User: What is the target, and where does the binder sit?

Reply: It is a cold shock domain-containing protein from Lachnospiraceae, possibly just one domain of it. A helical minibinder of 64 residues lies across its strands and neighboring loops. All structures and outcomes here are computed, and no measurement confirms them.

User: Here is the target: MSSLMDEYLSQDREWGVITRFDTTKGYGFIKSKKDGASYFVHKSQCRSGCPEYGYLVEFSVGINKKTGKEQAENIIVIETPPYRKRYR

And the starting binder: SFEEFKTFLENVIALLDEDSPEDVGESMRDFARELKARGEWSEEYQALFDEKWGEYRAKVAALQ

Predicted structure:
């Protein structure tokens, strides 16, 4: 069992939707379904492939130890949306 | 939103030690262009961007 699985299991998790993500540069935002707040995404925290606009993800809120900034951590894609949403 | 833009800029500038300065700078300008295209750009956004761009340039210079 990997250390990433142990860390994932020890954190409070919440769901959110990717509202912005630049797949080339690896920066974006998740809007939490729990409280509606937006959390910064860095590609280094993505654990199950590359997130894109509209993906449903599971994540924890944490502090990046190197920057001291709040961010989404240990991001796992739960569901990708149908390709053609009714509107944006 | 203005607060999302501010948060974005602060985070990517803080990542200059880890990420390419070119990628950081391009991402800052790309987000600004998106906001302008959506009609969200104002004097308030411009002032924030100018301040953060100065911080970015200073930090890049210090890393060299």

What does p.Lys59Ala do to the binder?

Reply: Lys59, in helix 3, has no lasting contact with the target. Predicted affinity decreases, and no reliable pose emerges, which the contacts do not explain. The starting design remains the reference, the best so far, on which each step builds.

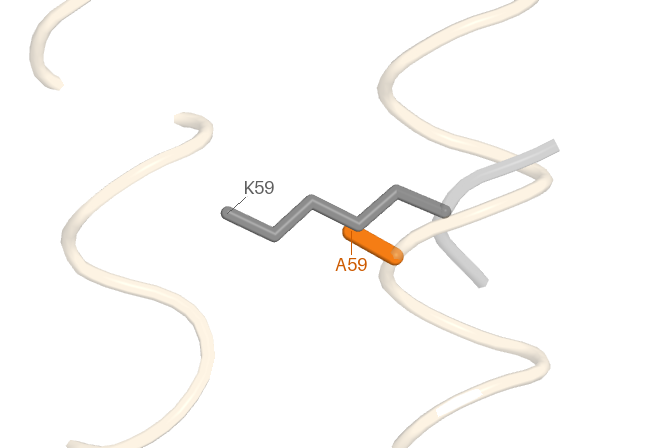
The binder's p.Lys59Ala, old side chain gray and new orange; target residues, blue in close-ups, are too distant to appear. The close-ups each come from a single predicted structure, whose polar contacts are dashed; the text follows the consensus of the predictions, so the two can differ.

User: And p.Asp23Gln?

Reply: Asp23, in helix 2, grazes the target's Lys25 and Tyr27. The mutation scores below the reference. Gln23 hydrogen-bonds to the Lys25 backbone, but binder Thr7 leaves target Phe29, and binder Asp30 moves away from the like-charged target Asp22. The lost packing may outweigh the gains.

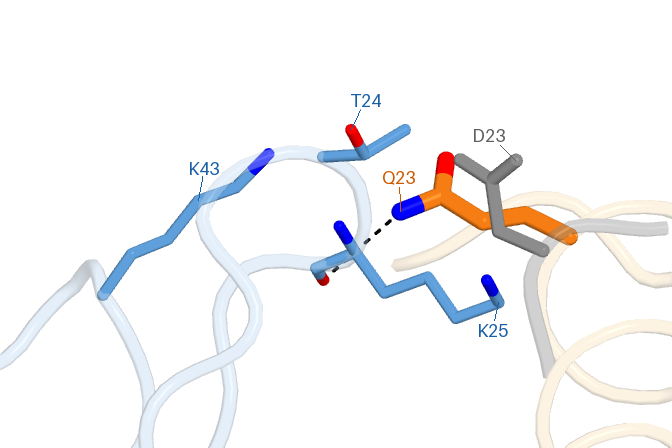
The binder's p.Asp23Gln with target Thr24, Lys25 and Lys43.

User: What about p.Asp23Glu?

Reply: This lengthens the same lightly touching side chain and keeps its charge. The calculation disfavors it and cannot place the binder confidently. Since glutamine also falls short, the extra length may be the problem.

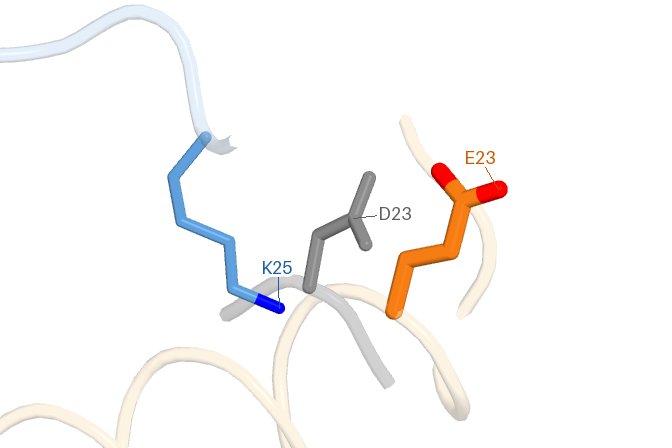
The binder's p.Asp23Glu with target Lys25.

User: How do p.Glu4Leu and p.Asp17Glu fare together?

Reply: In helix 1, Glu4 rests against target Phe29 and Ser38, hydrogen-bonding to the latter, while Asp17 has no steady partner. Predicted affinity increases, making this the reference. Leu4 keeps only the Phe29 contact, and Glu17 stays free of the target. A nonpolar side chain may suit that aromatic ring, though neither mutation is tested alone.

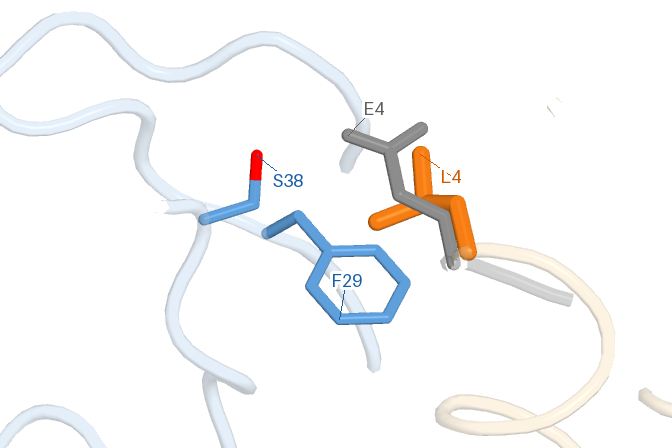
The binder's p.Glu4Leu with target Phe29 and Ser38.

User: What follows from p.Gly54Ala?

Reply: Gly54, in helix 3, does not engage the target. Predicted affinity is about unchanged, so the reference stands. Ala54 is also outside the interface, although binder Ala14 picks up contact with target Lys69.

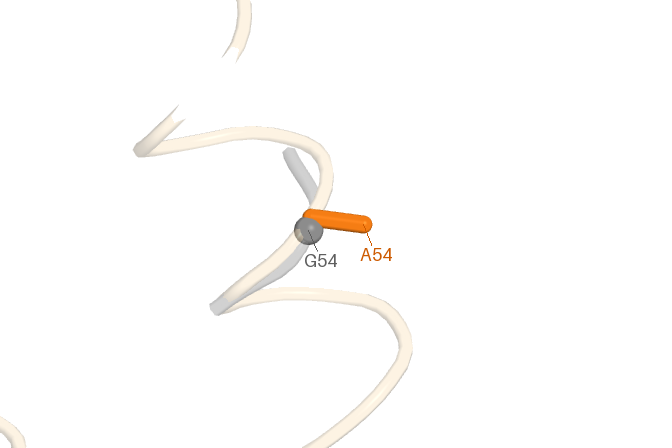
The binder's p.Gly54Ala, with no target residue near enough to draw.

User: And p.Asp19Val?

Reply: Asp19, in the loop after helix 1, hydrogen-bonds to target Tyr27 and His42 and leans on that tyrosine. Predicted affinity decreases sharply, leaving no dependable pose. Valine's side chain cannot form those hydrogen bonds, which probably anchor the loop.

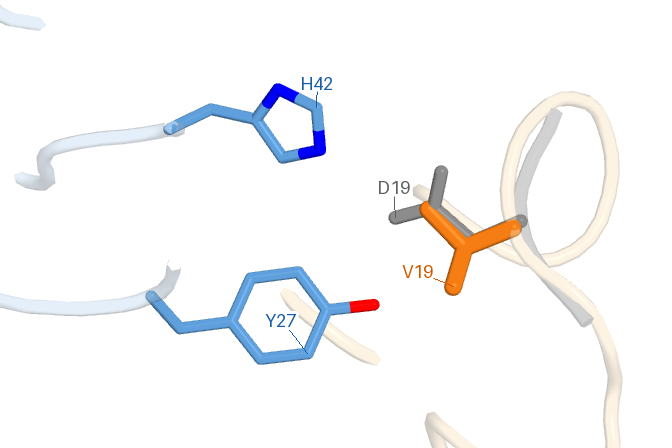
The binder's p.Asp19Val, laid onto the earlier pose, with target Tyr27 and His42.

User: What about p.Glu10Asp with p.Arg38Ala?

Reply: Glu10, in helix 1, brushes target Lys69; Arg38, in helix 2, has no stable target contact. The pair scores above the reference and replaces it. Asp10 still only brushes Lys69, Ala38 finds no partner, and binder Ala14 gains packing against Lys69. That gain also accompanies the neutral p.Gly54Ala, so the contacts offer no clear explanation.

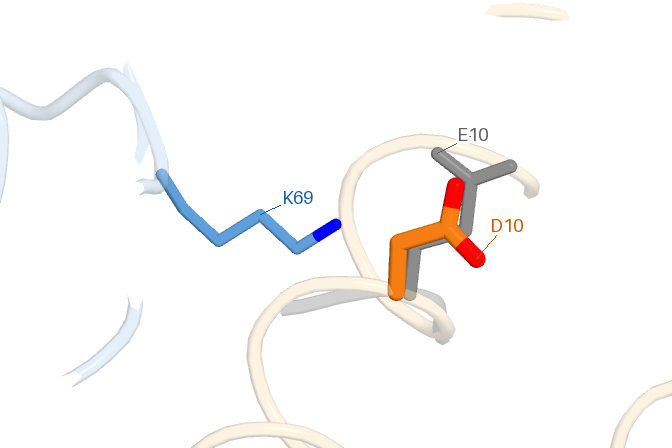
The binder's p.Glu10Asp with target Lys69.

User: How about p.Ser27Gly with p.Phe31Tyr?

Reply: In helix 2, binder Ser27 lies against target Tyr27, and binder Phe31 against target Arg20. This step is strongly disfavored by the calculation, and its pose is uncertain. Glycine may loosen the helix, or the added hydroxyl may fit poorly.

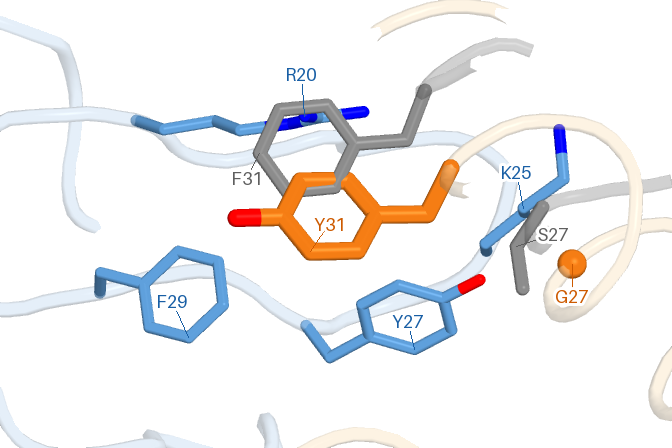
The binder's p.Phe31Tyr and p.Ser27Gly with target Arg20, Lys25, Tyr27 and Phe29.

User: What does p.Phe8Leu do?

Reply: Phe8, in helix 1, nestles among the target's Tyr27, Phe29 and Phe40. The variant scores far below the reference, without a convincing pose. Leucine is hydrophobic but smaller and not flat, so it probably cannot replace a ring in this aromatic cluster.

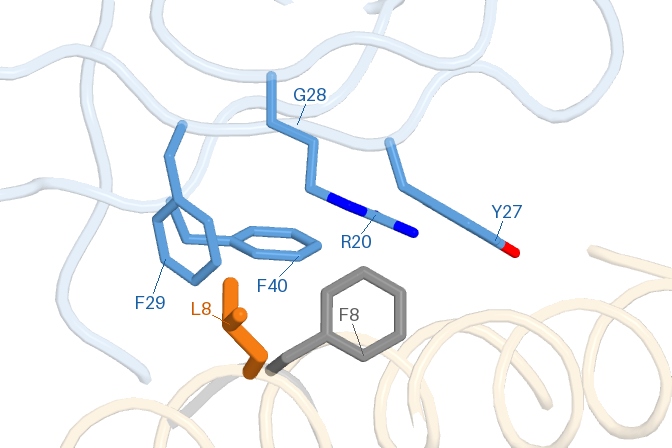
The binder's p.Phe8Leu, laid onto the earlier pose, with target Arg20, Tyr27, Gly28, Phe29 and Phe40.

User: And p.Leu4Asn with p.Ser27Leu?

Reply: Leu4 touches target Phe29, and Ser27 touches target Tyr27. There is a large decrease in predicted affinity, and the new contacts cannot be assigned. Polar asparagine may cover Phe29 poorly, or leucine may crowd Tyr27.

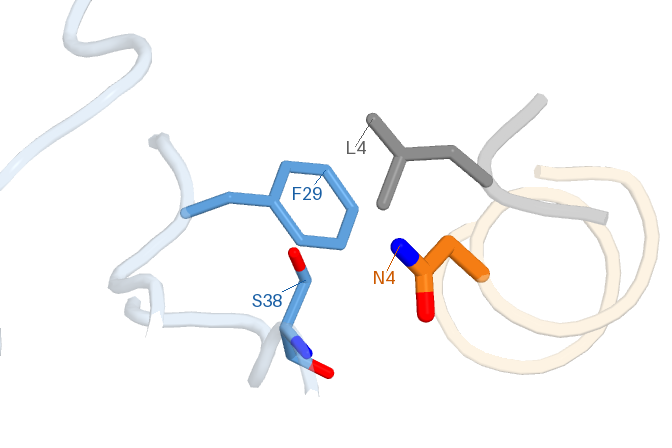
The binder's p.Leu4Asn with target Phe29 and Ser38.

User: What happens with p.Asp23Ala and p.Glu34Arg?

Reply: Asp23 now rests on target Lys25, while Glu34, also in helix 2, forms a salt bridge with target Arg20. The calculation heavily disfavors the pair and yields no trustworthy pose. Arginine would likely repel Arg20, though removing an acid near Lys25 could also matter.

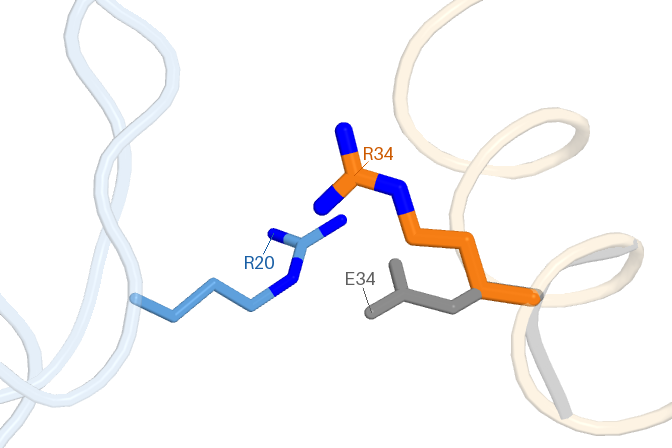
The binder's p.Glu34Arg, laid onto the earlier pose, with target Arg20.

User: And p.Glu26Asp with p.Glu34Leu?

Reply: Glu26, in helix 2, lies along target Lys25, and Glu34 pairs with target Arg20. Predicted affinity decreases greatly, with the binder's placement unresolved. Losing the salt bridge is a plausible cause, but the shorter Asp26 might also reach Lys25 less well.

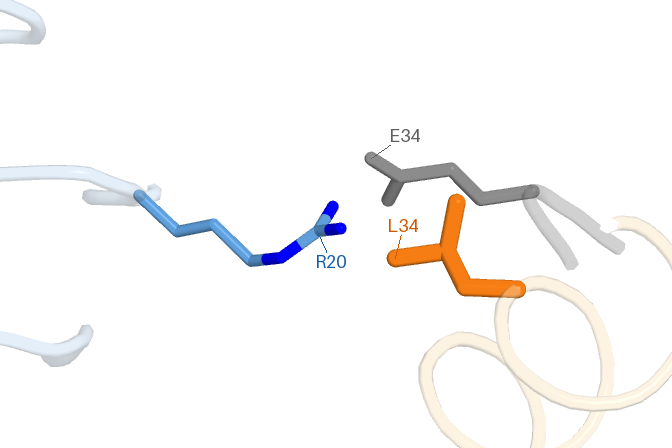
The binder's p.Glu34Leu with target Arg20.

User: What about p.Phe31Tyr with p.Glu34Lys?

Reply: Both original residues meet target Arg20, Phe31 through packing and Glu34 through charge. This step scores far below the reference and gives no reliable pose. Every replacement of Glu34 fares badly, suggesting that the salt bridge matters, although each comes with another mutation.

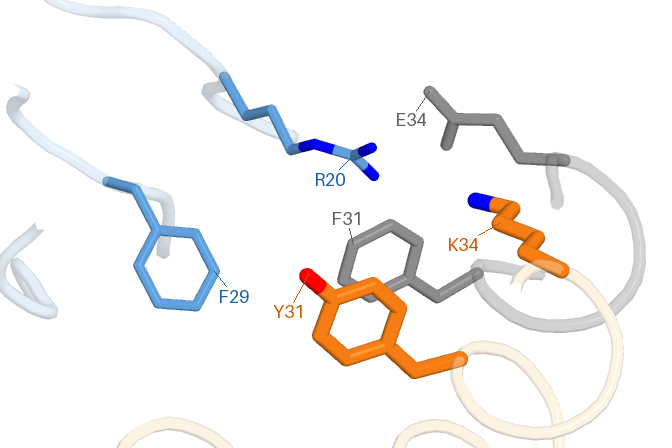
The binder's p.Phe31Tyr and p.Glu34Lys with target Arg20 and Phe29.

User: How do p.Ala14Leu and p.Leu15Phe fare?

Reply: In helix 1, Ala14 touches target Thr67 and Lys69, and Leu15 touches target Tyr27, Phe40, His42 and Thr67. Predicted affinity decreases. Leu14 keeps the same partners, but Phe15 loses Thr67, and binder Glu18 stops packing against target Lys66. The added bulk may push the helix away from that target loop.

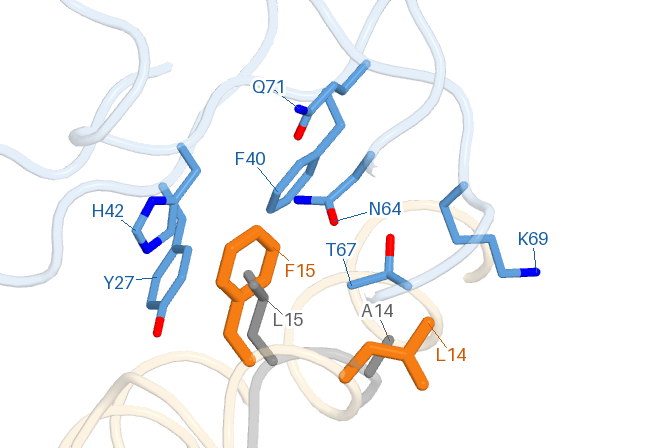
The binder's p.Leu15Phe and p.Ala14Leu with target Tyr27, Phe40, His42, Asn64, Thr67, Lys69 and Gln71.

User: And p.Phe8Trp with p.Ser27Gly?

Reply: Phe8 occupies the target's aromatic cluster, and Ser27 flanks target Tyr27. The combination is strongly disfavored by the calculation, with no well-defined pose. Tryptophan may be too large, but p.Ser27Gly, shared with an earlier poor result, could equally be responsible.

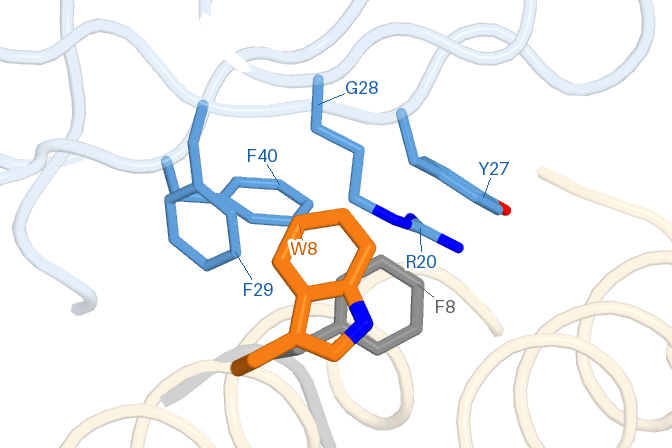
The binder's p.Phe8Trp, laid onto the earlier pose, with target Arg20, Tyr27, Gly28, Phe29 and Phe40.

User: What does p.Val24Ala do?

Reply: Val24, in helix 2, makes glancing contact with target Tyr27. Predicted affinity increases, and this becomes the reference. Ala24 also just grazes Tyr27, while binder Leu15 no longer packs against that ring. Alanine's greater helix preference may help, but the contacts do not explain the gain.

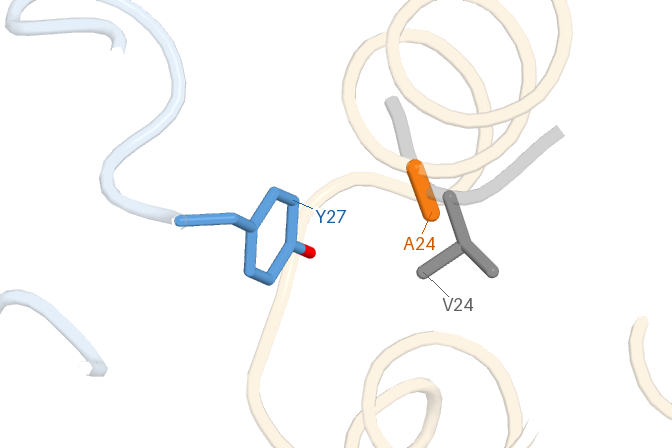
The binder's p.Val24Ala with target Tyr27.

User: And p.Phe8Met with p.Ala14Gly?

Reply: Phe8 meets target Tyr27, Phe29 and Phe40, and Ala14 meets target Thr67 and Lys69. The pair scores far below the reference, and its contacts are uncertain. Flexible methionine may be a poor substitute for the ring, and glycine may weaken helix 1.

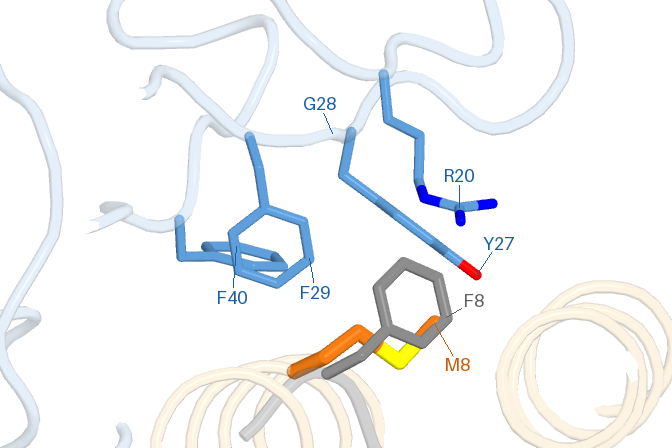
The binder's p.Phe8Met with target Arg20, Tyr27, Gly28, Phe29 and Phe40.

User: Which design is best overall?

Reply: The one carrying p.Glu4Leu, p.Glu10Asp, p.Asp17Glu, p.Val24Ala and p.Arg38Ala. It scores far above the start, with a confidently predicted interface.

Its sequence is: SFELFKTFLDNVIALLEEDSPEDAGESMRDFARELKAAGEWSEEYQALFDEKWGEYRAKVAALQ

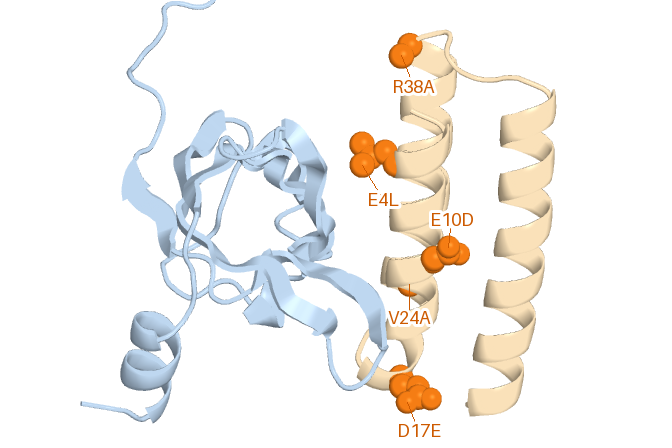
The whole final complex, target pale blue and binder pale orange, with side chains that differ from the start as orange spheres.

User: What does this target want from a binder?

Reply: The predictions favor a largely nonpolar helix face over the target's Tyr27, Phe29 and Phe40. Binder Phe8 supplies the central ring, surrounded by Leu4, Thr7, Asn11, Val12 and Leu15. Compact side chains appear to suit binder positions 14, 24 and 27, though only the alanine at 24 is tested alone.

Around that core, they favor acidic binder residues: Asp19 hydrogen-bonding to target Tyr27 and His42, a short Asp23 beside target Lys25, and probably Glu34, which joins Phe31 at target Arg20. Binder Glu18 and Asp30 also form modelled salt bridges, with target Lys66 and Lys25 respectively, but their importance is untested.

The clearest things to avoid are leucine at binder position 8, valine at 19 and longer side chains at 23; alanine at 59 is also disfavored, for unclear reasons. With less certainty, because the mutations come in pairs, the predictions argue against removing or reversing the charge at 34, enlarging 14 and 15 together, and putting glycine into the contacting helices.